# Minibinder variants against a bacterial DUF952 domain-containing protein

Target, a bacterial DUF952 domain-containing protein: MIFHIVKRGDWQQALDRRRYEPPSLAAEGFIHCSTLTQTLDTANRLFRGQTDLLLLYIDPEAVAGPLEWEPPADPGDERQAEIFPHLYGALNLDAVVQAVPFPCDPDGSFRWPQTVLT

Starting binder: SRLYELLSRAKKVYNRVENDEGWTVLEVADDLEEIGRELGNPTFSIMAKALREDVERKIKIKKSAVLDVLKFLIAVTETAIAIEEAREALQ

All structures and outcomes here were computed, not measured.

## Helix 3 and its surroundings

Serine in place of Leu51, in the binder's helix 3, was predicted to weaken binding. Leucine had rested against target Leu36, which the small, polar serine hardly reached, so lost hydrophobic packing was the likely cause. The starting design remained the template, meaning the best design so far and the basis for the next variant.

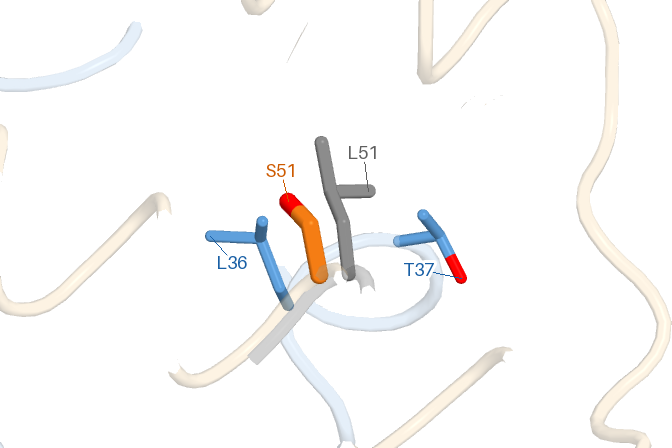
Serine (orange) in place of Leu51 (gray), with target Leu36 and Thr37 in blue. Throughout, dashed lines are the polar contacts of just the one model drawn; the text counts only contacts that most of the models share.

Tryptophan in place of Arg57 in helix 3, with phenylalanine in place of Ile59 in the following loop, was expected to hurt. Phenylalanine kept isoleucine's contacts with target Trp69 and Ile83 and added Thr35. However, tryptophan lost arginine's packing against Trp69, and binder Asp54 left Thr35. Neither substitution could be blamed alone.

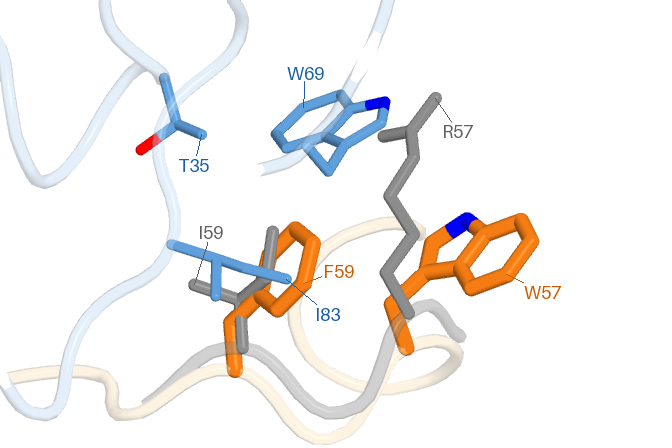
Tryptophan in place of Arg57 and phenylalanine in place of Ile59, with target Thr35, Trp69 and Ile83.

In helix 4, isoleucine in place of Val76 was predicted to be neutral. Both side chains lay against target Gln114, although binder Thr79 lost its hydrogen bond to that residue. Neutral variants, including this one, were not carried forward.

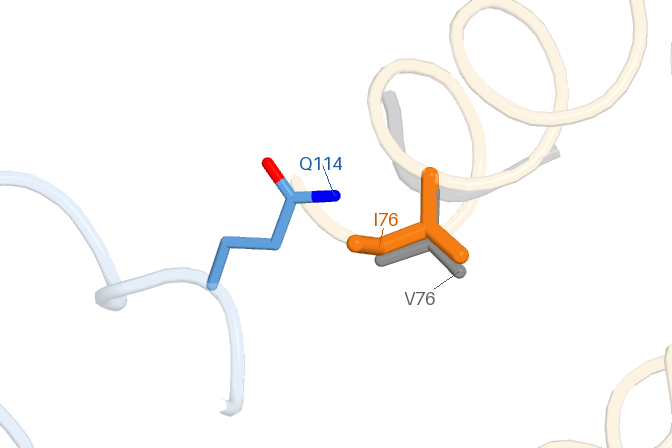
Isoleucine in place of Val76, beside target Gln114.

A variant with valine in place of Glu53, in helix 3, was expected to be a weaker binder. Glutamate had formed a hydrogen bond with the backbone of target Met1. Valine's side chain cannot do this and found no lasting contact, which may explain the decline.

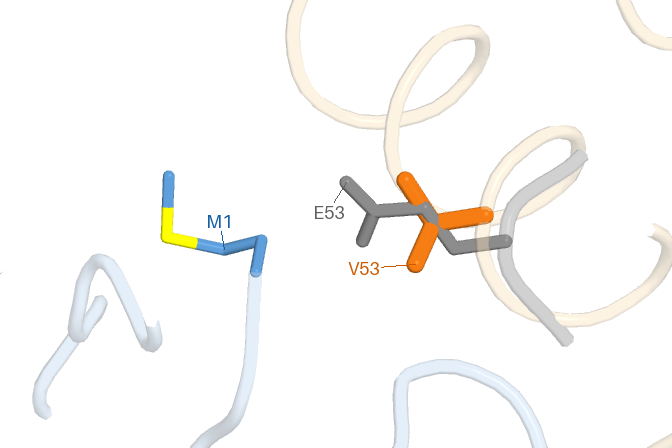
Valine in place of Glu53, with target Met1.

Glycine in place of Ala50, also in helix 3, was predicted to be beneficial. Alanine's packing against target Leu36 mostly disappeared, but binder Asp54 gained hydrogen bonds to target Thr35 and to the side chain and backbone of Thr37. These may have outweighed the losses, which included binder Lys62's salt bridge to target Glu82 and binder Val69's packing against Leu36. This variant became the template.

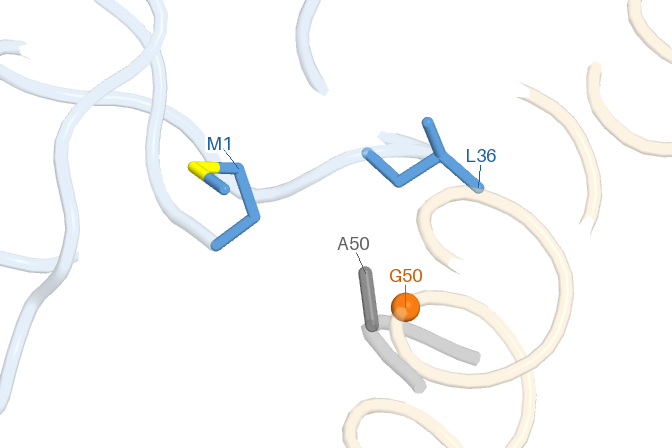
Glycine in place of Ala50, with target Met1 and Leu36.

Glutamate in place of Arg87, late in helix 4, was expected to make little difference. Neither residue held a contact with the target, consistent with a charge reversal outside the interface. Binder Arg57 lost its packing against target Ile83 at no evident cost.

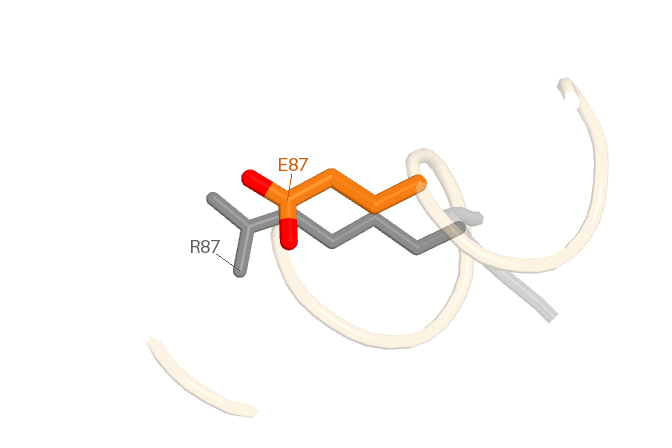
Glutamate in place of Arg87, with no target residue near enough to draw.

Arginine in place of Glu53 was predicted to be severely damaging. The complex could not be modelled reliably, leaving arginine's contacts unknown. Like valine, arginine lacks the carboxylate that accepted a hydrogen bond from the backbone of target Met1, suggesting that an acceptor mattered here.

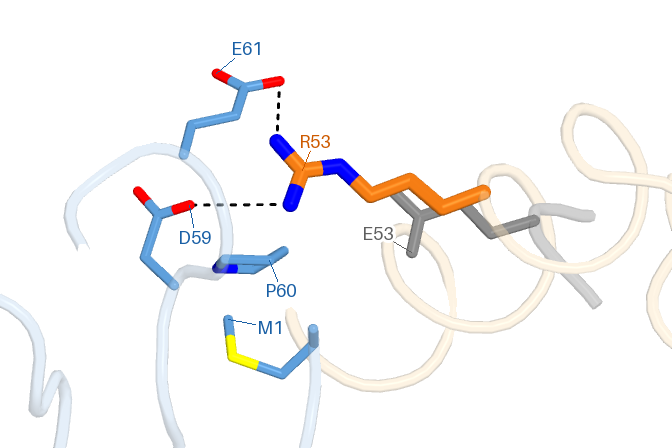
Arginine in place of Glu53, with target Met1, Asp59, Pro60 and Glu61.

Together, valine in place of Met47 and glycine in place of Leu51 were predicted to weaken binding greatly. Both original helix 3 residues had covered target Leu36, and methionine also reached Trp112. No dependable placement emerged for the variant. Shortening both side chains probably stripped this hydrophobic patch, and a glycine next to Gly50 may also have destabilized the helix.

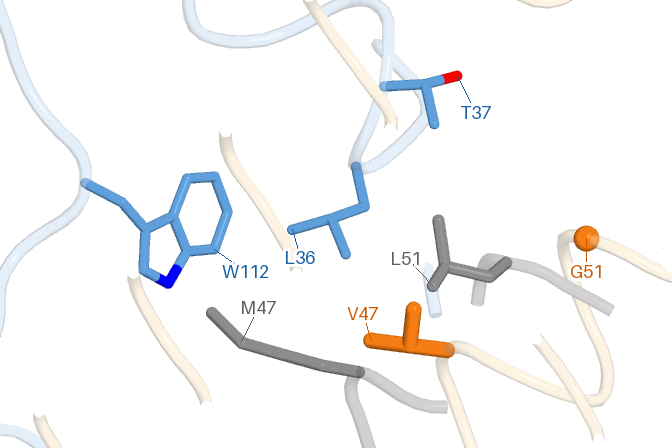
Valine in place of Met47 and glycine in place of Leu51, with target Leu36, Thr37 and Trp112.

## The face of helix 4

Serine in place of Ala65 and methionine in place of Val69 were expected to give a much weaker binder. Serine retained little of alanine's contact with target Thr37. Methionine pressed against target Leu36 and Thr37, whereas valine had only grazed Leu36 and Trp112. Binder Ile46, Leu51 and Thr79 lost their respective contacts with target Met1, Leu36 and Gln114, suggesting that the pair disturbed the wider fit.

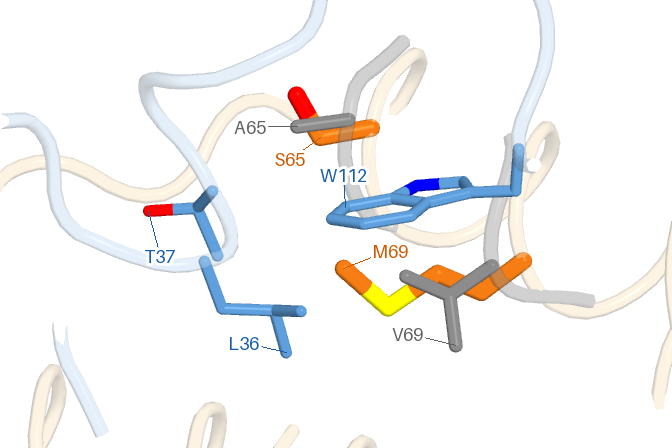
Serine in place of Ala65 and methionine in place of Val69, with target Leu36, Thr37 and Trp112.

Methionine in place of Phe72 was predicted to be tolerated. It preserved the ring's contacts with target Trp112 and Gln114 but not Pro113. New contacts elsewhere, with target Gln114, Val116 and Leu117, may have compensated, and an aromatic side chain did not appear essential.

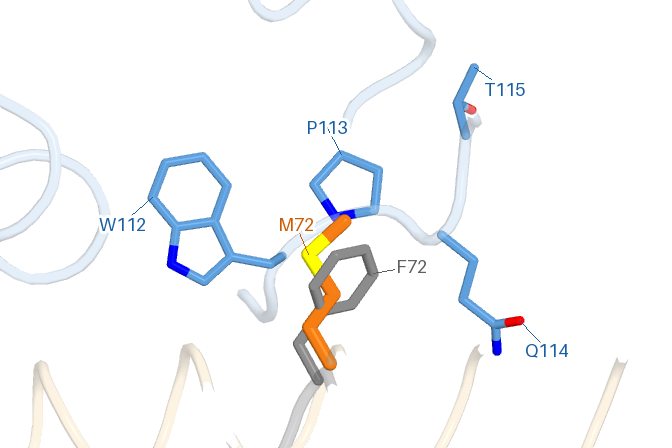
Methionine in place of Phe72, with target Trp112, Pro113, Gln114 and Thr115.

With alanine in place of Asp68, predicted binding was essentially unchanged. Aspartate had lain against target Leu40, while alanine only brushed Leu40 and Trp112. A carboxylate is a poor partner for leucine, so the original contact probably contributed little.

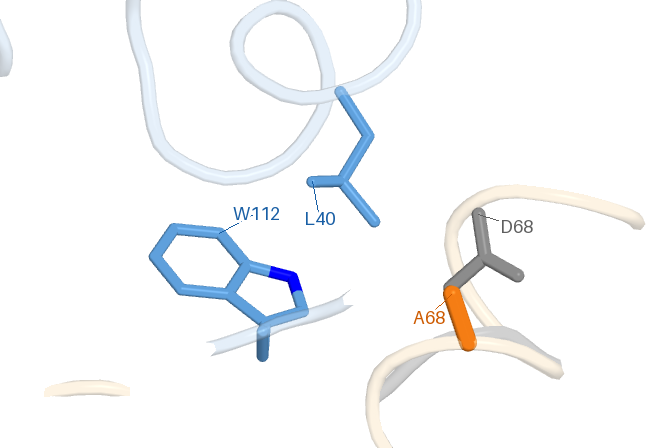
Alanine in place of Asp68, with target Leu40 and Trp112.

## The entry to helix 3

Arginine in place of Asn41, in the loop before helix 3, was predicted to strengthen binding. Asparagine had no persistent contact in the template. The longer arginine lay against the target's last residue, Thr118, and hydrogen-bonded to its backbone, while binder Thr43 also gained packing there. Engaging this end of the target plausibly explained the gain. The variant, carrying Gly50 and Arg41, became the template.

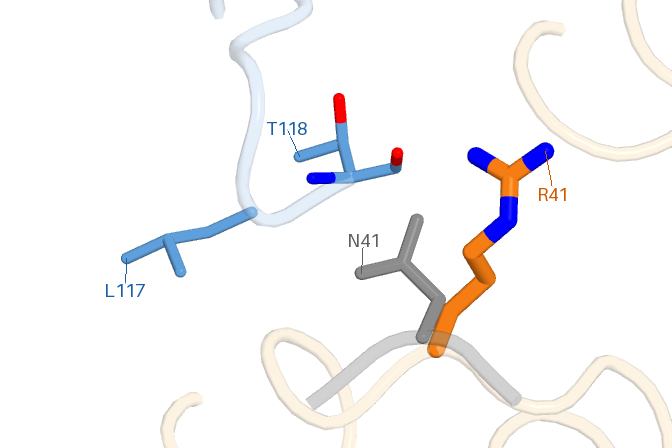
Arginine in place of Asn41, with target Leu117 and Thr118.

Lysine in place of Pro42, at the start of helix 3, was expected neither to help nor to hurt. Proline had made no stable contact, and lysine only skimmed target Thr118. Binder Arg41 lost its hydrogen bond to Thr118 and binder Thr43 its packing, so neither interaction seemed indispensable.

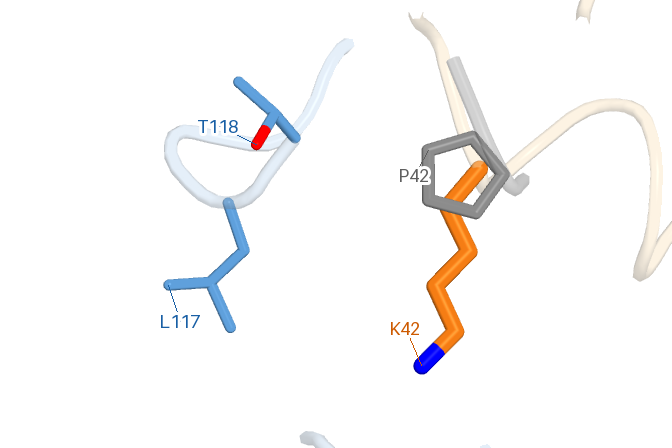
Lysine in place of Pro42, with target Leu117 and Thr118.

## Across helices 3 and 4

Methionine in place of Arg57, combined with histidine in place of Thr79 in helix 4, was predicted to be neutral. Unlike the earlier tryptophan, methionine maintained the packing against target Trp69, suggesting that a flexible chain could serve without a charge. Histidine lost threonine's hydrogen bond to target Gln114, and binder Val76 also parted from that residue.

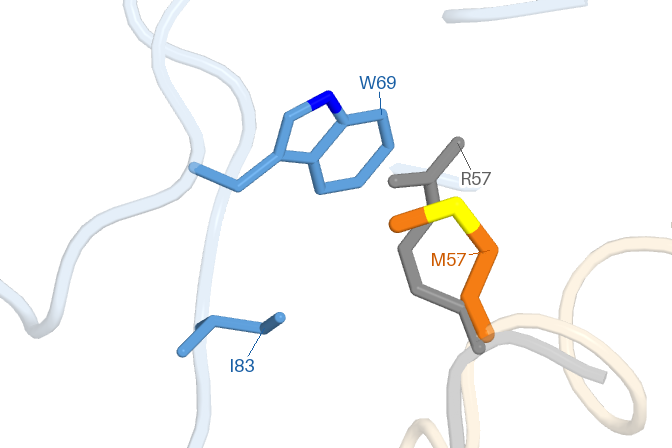
Methionine in place of Arg57, with target Trp69 and Ile83.

Leucine in place of Asp54, in helix 3, was predicted to be highly deleterious. Aspartate had nestled against target Thr35 and Thr37, hydrogen-bonding to both side chains and to the Thr37 backbone. The variant yielded no trustworthy arrangement of the complex. Leucine is similarly branched but nonpolar, so the missing hydrogen bonds were the likely cause.

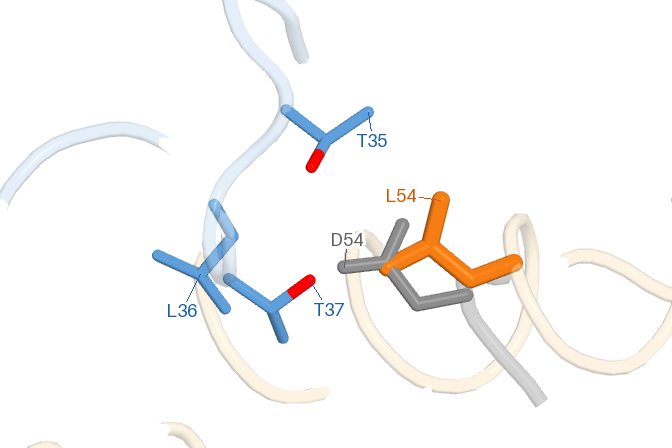
Leucine in place of Asp54, with target Thr35, Leu36 and Thr37.

On this newer template, isoleucine in place of Val76 was again predicted to be tolerated. It met target Gln114 just as valine had, and its extra carbon brought no new partner.

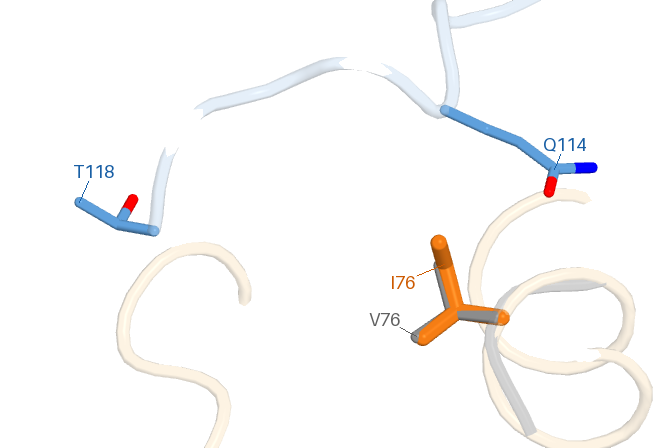
Isoleucine in place of Val76, with target Gln114 and Thr118.

A variant with valine in place of Arg41 and leucine in place of Gly50 was expected to bind about as well as the template. Valine gave up arginine's hold on target Thr118 and scarcely reached Leu117. Leucine packed against target Met1, Phe3 and Leu36, where glycine had offered almost nothing, while binder Thr43, Ile46 and Val76 lost contacts. Gains and losses may have cancelled. Position 50 evidently had room for a larger residue, so simple crowding could not explain glycine's earlier advantage.

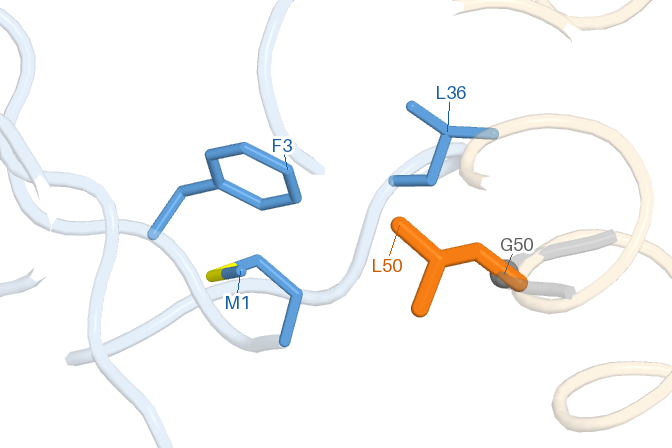
Leucine in place of Gly50, with target Met1, Phe3 and Leu36.

Isoleucine in place of Thr43 and methionine in place of Ile46, both early in helix 3, were predicted to be advantageous. Position 43 kept its packing against target Thr118, added Val116 and formed a backbone-to-backbone hydrogen bond with Thr118. Position 46 extended its reach from target Met1 to Phe3 and Tyr57 as well. Binder Pro42 now met Thr118, while Arg41 released it. Broader hydrophobic coverage probably helped, though neither substitution was tested alone. Both entered the template.

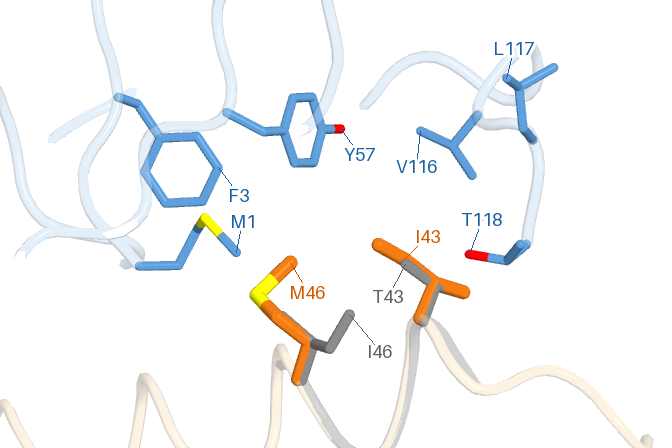
Isoleucine in place of Thr43 and methionine in place of Ile46, with target Met1, Phe3, Tyr57, Val116 and Thr118.

Arginine in place of Met46, with serine in place of Asp54, was expected to hurt badly. No reliable model of the complex resulted. Arginine would put a charge where methionine had met target Met1, Phe3 and Tyr57, and serine might be too short to reproduce aspartate's bonds to target Thr35 and Thr37. Either or both could have been responsible.

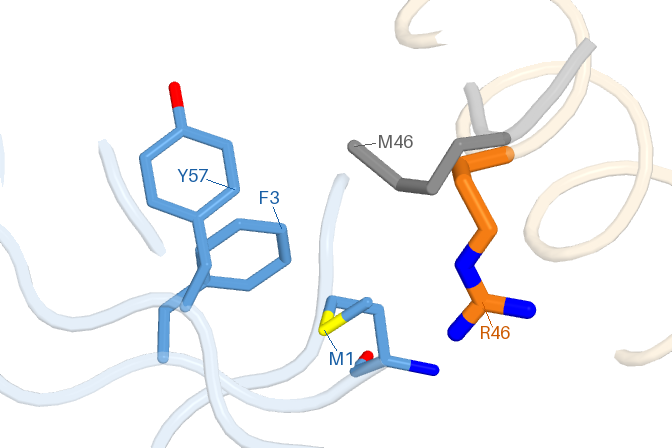
Arginine in place of Met46, overlaid on the template's pose, with target Met1, Phe3 and Tyr57.

## The whole interface

The best design carried arginine in place of Asn41, isoleucine in place of Thr43, methionine in place of Ile46 and glycine in place of Ala50. It was expected to be a much stronger binder than the starting design, and its interface was modelled with confidence.

Best design: SRLYELLSRAKKVYNRVENDEGWTVLEVADDLEEIGRELGRPIFSMMAKGLREDVERKIKIKKSAVLDVLKFLIAVTETAIAIEEAREALQ

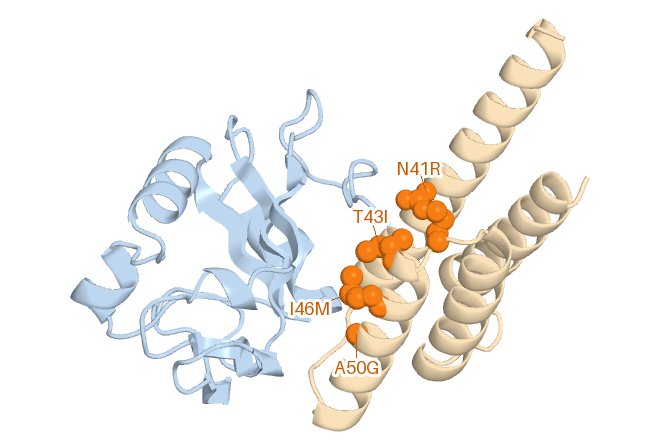
The final complex, with the target pale blue, the binder pale orange and side chains that differ from the start as orange spheres.

The predictions favored a hydrogen-bonding anchor amid hydrophobic packing on helix 3. Binder Asp54 supplied the anchor at target Thr35 and Thr37, while the large nonpolar Met47 and Leu51 together covered target Leu36 and Trp112. Binder Ile43 and Met46, favored as a pair, extended the packing to both ends of the target chain. Glycine at 50 and arginine at 41 each helped, though they could be replaced together. Glutamate was preferred at 53, despite having no steady contact in the final model.

Beyond that core, binder Arg57 and Ile59 covered target Trp69 and Ile83, and binder Phe72 lay against target Trp112, with methionine an acceptable alternative at 57 or 72. The predictions argued against removing the carboxylates at 53 and 54 or shrinking Leu51. They also disfavored paired aromatics at 57 and 59, serine at 65 with methionine at 69, and arginine at 46 with serine at 54.